A glutamate on one helix of the target, a phosphotransferase system HPr family protein from Eubacteriales, sits in the middle of the patch covered by a 116-residue nanobody.

Target sequence: MVTRKIVIRDPAGLHLRPAQKFCEIAMQYECGISFEVPGGSICANAKSVLSVLAAGIKGGTAIIVRCDGADEDEALEAFVSEFGEE

Starting nanobody: EVQLQASGGGLVQAGGSLRLSCAASRSSDILLIMGWYRQAPGKQRELVASIGLYGRTKYPDSVKGRFAISRDNAENTVYLQMNSLKPEDTAVYYCNTKNLFEERFWGQGTQVTVSS

The two are predicted to dock like this:
């Protein structure tokens, strides 16, 4: 299992199209992928558009992405590449 | 239920090219990921290429630079252009999709055989 803190730079956060793009990355990997807000109680499935939307992530929010499985390193690198590090 | 119809396989000499296509049946589903997998006898099924609704592609190193995936979102059709084919590319090729709920759909395989 690997994790990384990522800041959601889009001022609209993870809504509609950004949420689908987030899930597009997640669905291209076989490992389990989830995320949470630091200090929060919410953990969302990155491969479910409904879960991503329900998390209510606003622009400027830091999230912790968790990848767990055979391609976990590749998956995490993809999120870092597309969304950058904090 | 999404049904997938694949075509374009066959026999080709090493160094040759083939183009696979796969059309998804009309559905209310949004197909977020479309892609191709392959399986050679005695080996595990492996990803060959995937493409998202917004155009993000993914290729393993074994085919990168030789294969190109594309999709026509209006026709729910995915294509795989295979160039510089090698005998190691011999396998049954399967198209695959995932909707917004990560529900997977598989097409029937099409045989690709690359002779040396």
């Amino acid at each position: 299992m690997v994790t990384r803190k990522i800041v959601i730079r889009d001022p609209a956060g993870l809504h509609l199209r950004p949420a689908q793009k987030f899930c597009e990355i997640a669905m291209q990997y076989e490992c389990g992928i989830s995320f949470e807000v630091p200090g929060g109680s919410i953990c969302a499935n990155a491969k479910s558009v409904l879960s991503v939307l329900a998390a209510g992530i606003k622009g400027g929010t830091a999230i912790i992405v968790r990848c767990d499985g055979a391609d976990e390193d590749e998956a995490l690198e993809a999120f870092v590449s597309e969304f950058g590090e904090e | 239920e999404v049904q997938l119809q694949a075509s374009g396989g066959g026999l080709v000499q090493a160094g040759g090219s083939l183009r696979l296509s796969c059309a998804a049946s009309r559905s209310s589903d949004i197909l977020l990921i479309m892609g191709w997998y392959r399986q050679a006898p005695g080996k595990q099924r492996e990803l060959v290429a995937s493409i998202g609704l917004y155009g993000r592609t993914k290729y393993p190193d074994s085919v990168k630079g030789r294969f190109a995936i594309s999709r026509d979102n209006a026709e729910n059709t995915v294509y795989l252009q295979m160039n510089s084919l090698k005998p190691e590319d011999t396998a049954v090729y399967y198209c695959n999709t995932k909707n917004l709920f990560e529900e997977r759909f598989w097409g029937q395989g099409t045989q690709v055989t690359v002779s040396s």

All structures and binding outcomes here are computed estimates, and none has been measured. Numbering is sequential along each chain and follows no antibody scheme.

That glutamate is Glu24, and its helix also carries the target's Gln20, Met27 and Gln28. The binder rests Leu32 and Ile33 of CDR1 on this helix, hydrogen bonds to it through CDR2, and reaches the target's Met27, Lys47, Val49 and Leu50 with CDR3. Each candidate mutates the running best, initially this starting nanobody, and is compared with it.

The predicted consequence of Arg56Phe in CDR2 is strengthened binding. Arginine forms a salt bridge with the target's Glu82 and a side-chain hydrogen bond to Gln28. Phenylalanine gives these up but keeps the backbone bonds to Glu24 and Gln28, and extends the packing from Glu24 and Ile25 to Tyr29, Ala78 and Glu82. The binder's Lys58 also gains a salt bridge with the target's Asp71. Covering this partly nonpolar patch seems worth more than the original charge pair, and the candidate becomes the running best.

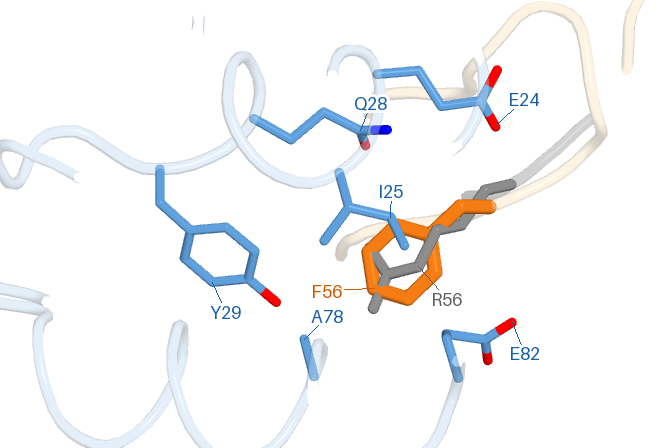
Arg56Phe, with the old side chain gray, the new one orange, and target residues including Ile25, Tyr29, Ala78 and Glu82 blue. Only one of the repeated predictions is pictured each time, with dashes for its possible hydrogen bonds; the discussion ignores those that don't recur across predictions.

Gly52Lys with Leu53His, both in CDR2, is judged strongly detrimental to predicted binding. Gly52 only grazes the target's Glu24 and Gln28, and Leu53 bonds to Glu24 through its backbone. The candidate has no reliable pose, so its contacts are unknown. Lysine may not fit where glycine sits, though the pair cannot be separated.

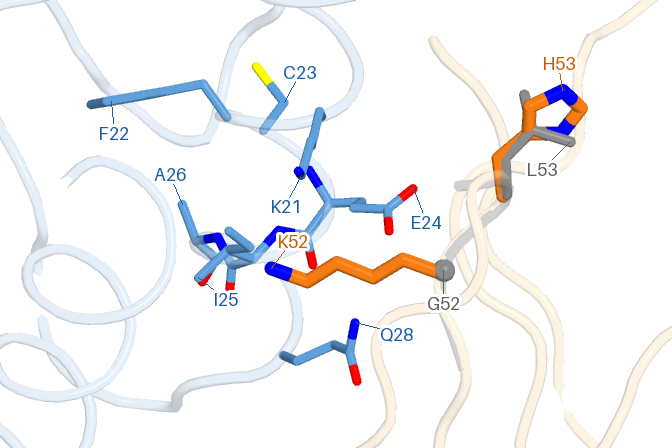
Gly52Lys and Leu53His laid onto the earlier pose, beside target Glu24, Ile25 and Gln28.

The outcome of Leu53Thr with Lys98Gly is a large loss in modelled binding. Threonine adds hydrogen bonds to the target's Gln20 and Glu24, but glycine in CDR3 removes the lysine's bond to the backbone of Met27. The binder's Arg104 picks up a bond there, while its Leu32, Ile33 and Tyr54 each lose a contact with the helix. Either mutation could be responsible.

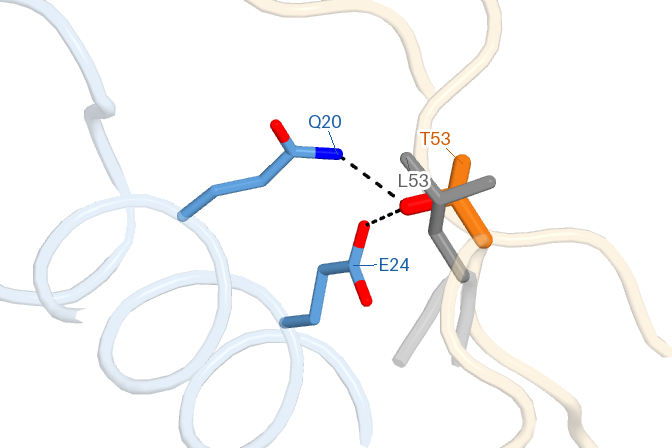
Leu53Thr beside target Gln20 and Glu24.

With Glu102Asn in CDR3, the binder is expected to outbind the running best. Glutamate lies against the target's Met27 and Lys47, without a salt bridge to the lysine, and asparagine touches only Met27. The contacts do not explain the gain, although a neutral amide may be cheaper to shield from water than an unpaired charge. Asn102 is carried forward.

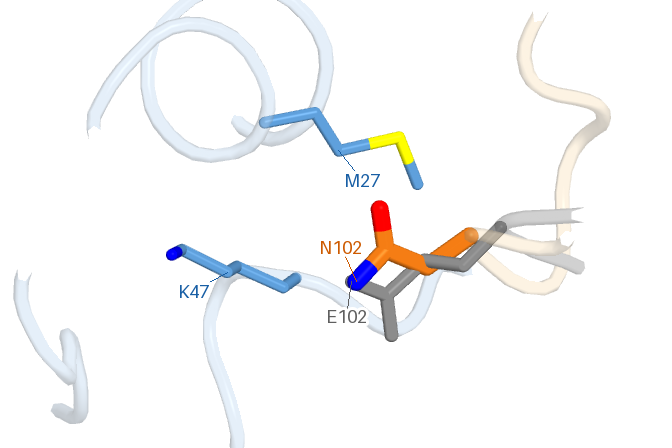
Glu102Asn beside target Met27 and Lys47.

The Ile33Val and Leu53Tyr candidate is predicted to bind more strongly than the running best. Valine in CDR1 touches the target's Glu24, Met27 and Gln28 just as isoleucine does, and tyrosine keeps the backbone bond to Glu24. The binder's Lys98 regains packing on Met27 that it lost with Arg56Phe. The fit may be subtly better, but neither mutation can claim the credit alone. Both join the running best.

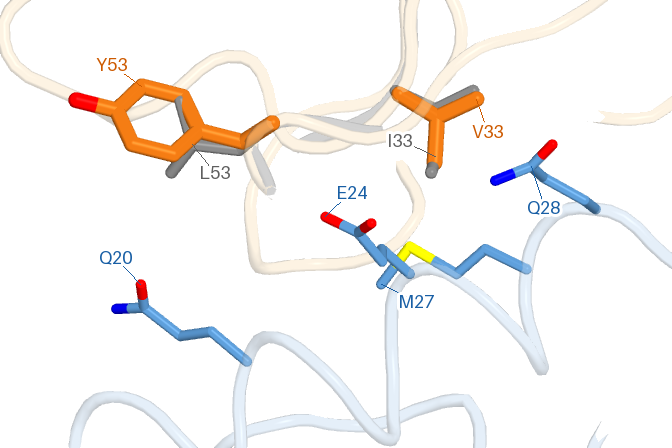
Ile33Val and Leu53Tyr beside target Gln20, Glu24, Met27 and Gln28.

Gly52Thr brings much weaker predicted binding. Threonine presses on the target's Glu24 and Gln28, which glycine hardly reaches. Meanwhile the binder's Leu32, Val33 and Ser50 lose packing on the target's Cys23, Glu24 and Gln28, respectively. Even a modest side chain appears to wedge the surfaces apart, so a new contact can cost more than it earns.

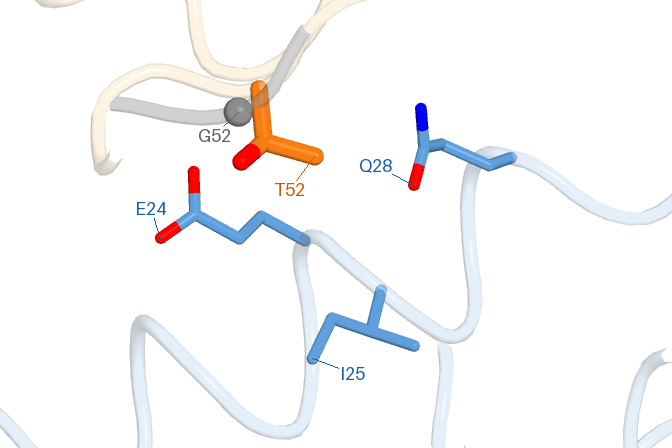
Gly52Thr beside target Glu24, Ile25 and Gln28.

For Ile30Leu with Gly52Asn, the computed verdict is severely detrimental. Ile30 in CDR1 only brushes the target's Gln20, and no trustworthy pose emerges for the candidate. Given the threonine result, asparagine at 52 is the likelier cause, but it is not tested alone.

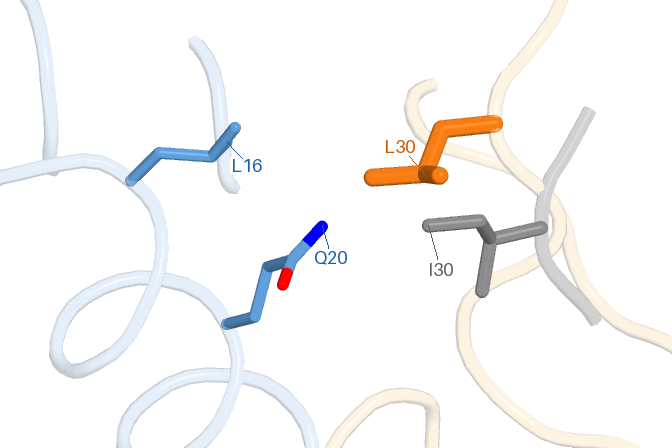
Ile30Leu beside target Leu16 and Gln20.

The outcome of Gly52Arg with Tyr54His is a steep loss in predicted engagement of the target. Tyr54 in CDR2 lies along the target's Arg17, Gln20, Lys21 and Glu24 and hydrogen bonds to Gln20. The candidate cannot be placed with confidence, leaving open how much of this histidine could preserve.

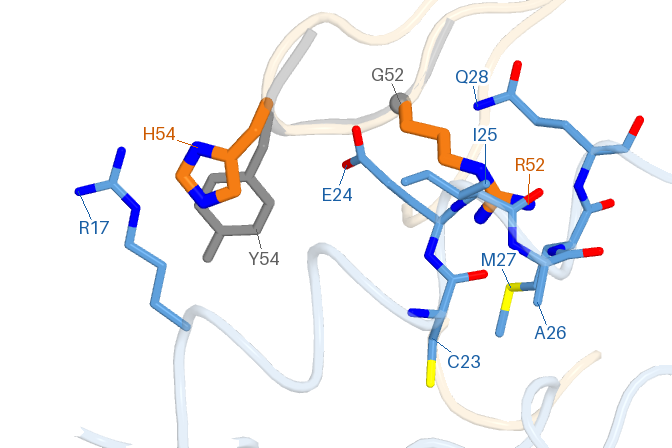
Tyr54His and Gly52Arg laid onto the earlier pose, beside target Arg17, Glu24 and Gln28.

With Gly52Arg alone, the binder is expected to fall far short of the running best. Again there is no dependable pose, so arginine is enough to cause such a loss without the histidine. Its charge might seem a match for the target's Glu24, but there is apparently no room for the side chain.

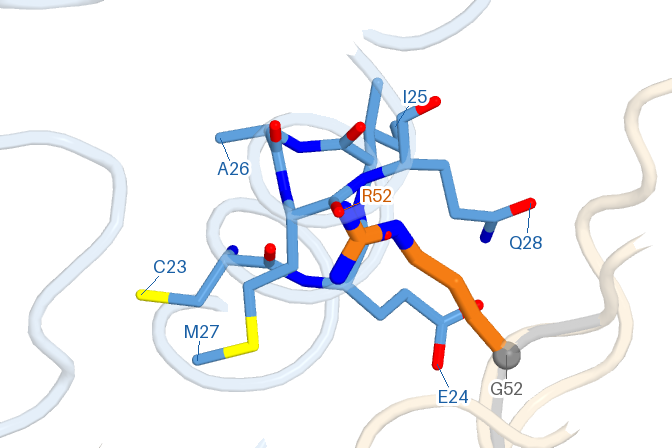
Gly52Arg laid onto the earlier pose, beside target Glu24, Ile25 and Gln28.

The Phe56Ile candidate is predicted to bind more weakly than the running best. Isoleucine keeps the backbone bonds and touches the target's Lys21, Glu24, Ile25 and Glu82, but no longer reaches Tyr29 or Ala78. Being hydrophobic seems insufficient here without the length and flat face of a ring.

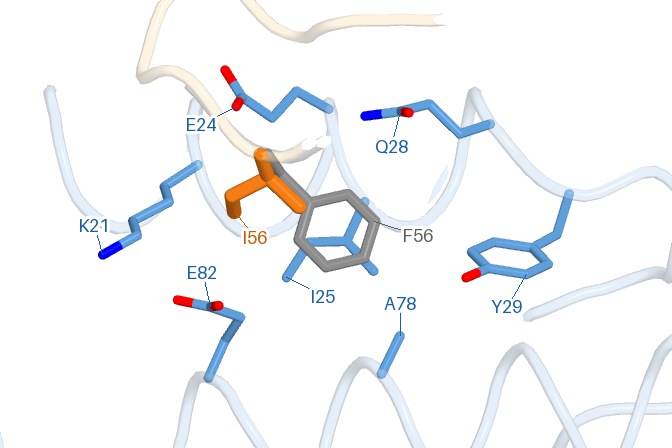
Phe56Ile beside target Lys21, Ile25, Tyr29, Ala78 and Glu82.

The predicted consequence of Gly55Leu in CDR2 is preserved binding. Both residues bond to the target's Glu24 through the backbone, and leucine adds no contact, probably because it points away. This glycine tolerates a side chain, but the running best stays as it is.

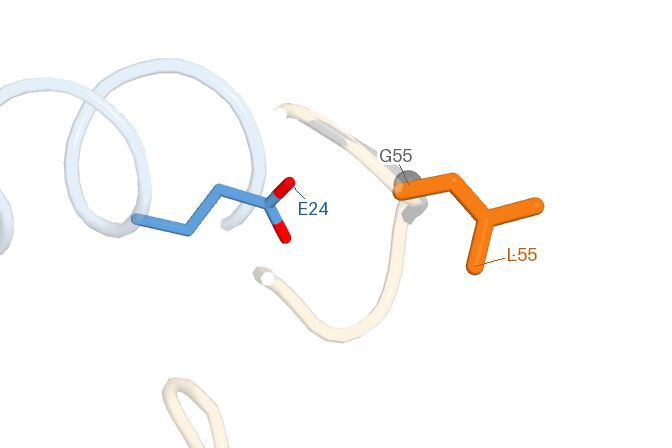
Gly55Leu beside target Glu24.

Ser50His in CDR2 is judged detrimental in the model. Serine hydrogen bonds to the target's Gln28, whereas histidine merely rests against it. The binder's Lys58 also loses its bond to the Gln28 backbone and its salt bridge with Asp71. The bulkier ring seems to upset a small polar network.

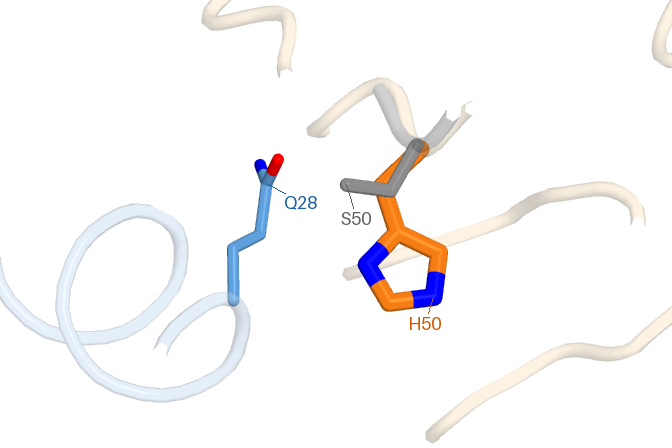
Ser50His beside target Gln28.

The outcome of Tyr54Ser is a loss in predicted binding. Serine can hydrogen bond to the target's Glu24, but the ring's packing along Arg17, Gln20, Lys21 and Glu24 disappears, as does the bond to Gln20. The binder's Gly55 and Phe56 also lose their backbone bonds to Glu24, suggesting that tyrosine helps seat the whole loop.

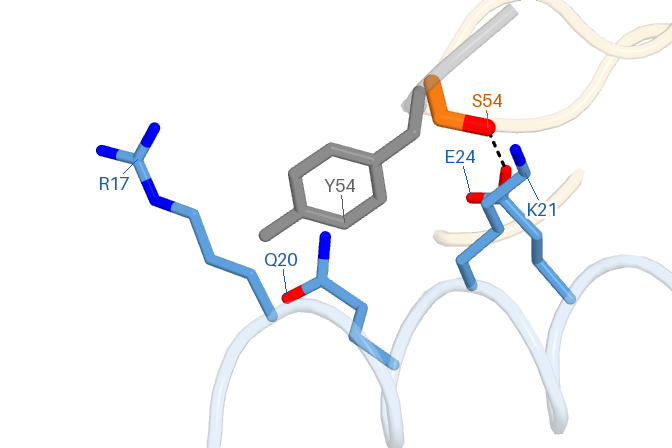
Tyr54Ser beside target Arg17, Gln20, Lys21 and Glu24.

With Phe56Tyr, the binder is expected to track the running best closely. The ring still covers the target's Ile25, Tyr29, Ala78 and Glu82, and now also touches Gln28 and hydrogen bonds to Tyr29. The new bond may only repay the cost of taking the hydroxyl out of water. Phe56 stays.

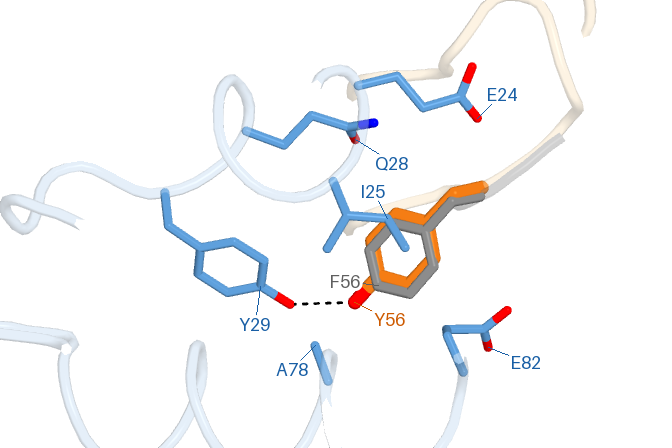
Phe56Tyr beside target Ile25, Gln28, Tyr29, Ala78 and Glu82.

The Leu100Val and Phe101Leu candidate shows predicted binding on par with the running best. In CDR3, valine keeps contact with the target's Val49 but loses Gln20, and leucine scarcely reaches Leu50, on which phenylalanine rests. This edge of the interface seems forgiving, and neither mutation is kept.

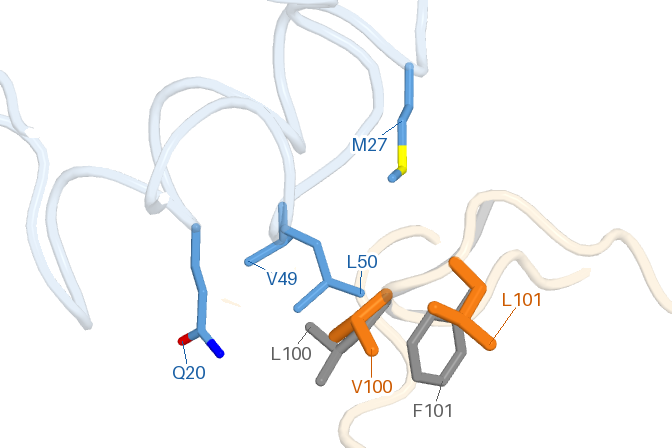
Leu100Val and Phe101Leu beside target Gln20, Val49 and Leu50.

Val33Ile with Phe56Arg, restoring two starting residues, sharply weakens predicted binding. Isoleucine touches the same target residues as valine. Arginine hydrogen bonds to the target's Gln28 and Tyr29, but loses the ring's packing and the backbone bond to Glu24, and does not recover its salt bridge with Glu82. The earlier single mutation points to position 56, though isoleucine may contribute.

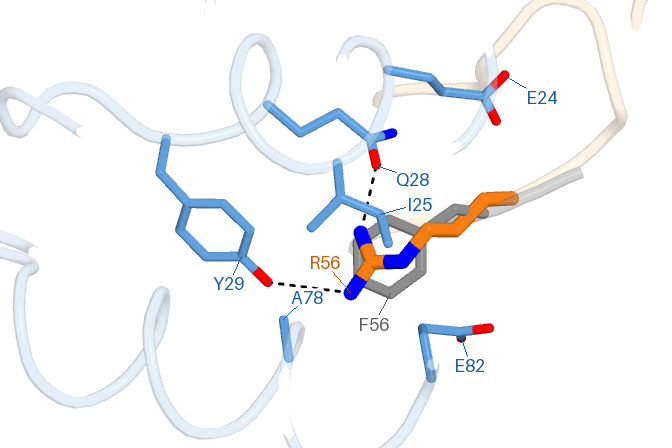
Phe56Arg beside target Glu24, Ile25, Gln28, Tyr29, Ala78 and Glu82.

The best design overall carries Ile33Val, Leu53Tyr, Arg56Phe and Glu102Asn. It is predicted to bind far better than the start, with a confidently modelled interface.

Final nanobody: EVQLQASGGGLVQAGGSLRLSCAASRSSDILLVMGWYRQAPGKQRELVASIGYYGFTKYPDSVKGRFAISRDNAENTVYLQMNSLKPEDTAVYYCNTKNLFNERFWGQGTQVTVSS

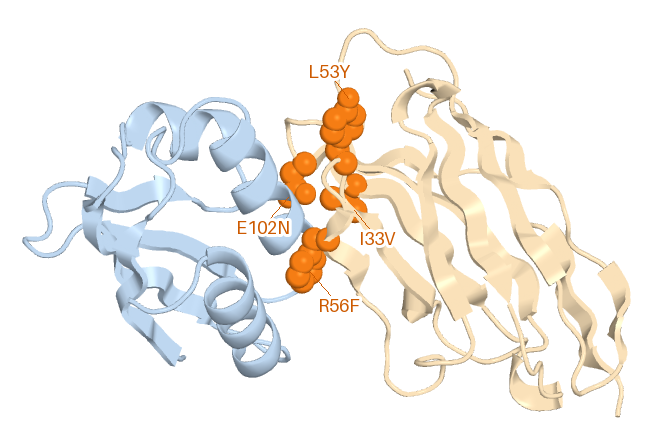
The whole final complex, with the target pale blue, the binder pale orange and the side chains that differ from the start as orange spheres.

The predictions favor a binder whose CDR2 lies close against the target's helix, with the backbone of residues 53 to 56 bonding to Glu24. They favor glycine at 52, tyrosine at 54 along the target's Arg17, Gln20 and Lys21, and phenylalanine or tyrosine at 56 over its Ile25, Tyr29 and Ala78. A small, polar serine at 50 suits the target's Gln28, with the binder's Lys58 reaching Asp71. Around the target's Met27, the favored design has nonpolar Leu32 and Val33, a hydrogen bond from Lys98 and neutral Asn102, though Val33 is supported only together with Tyr53. Positions 55, 100 and 101 appear to allow some latitude. The models argue against adding bulk at 50 or, above all, 52, and against trading the rings at 54 and 56 for smaller or charged side chains, even ones that offer a hydrogen bond or salt bridge.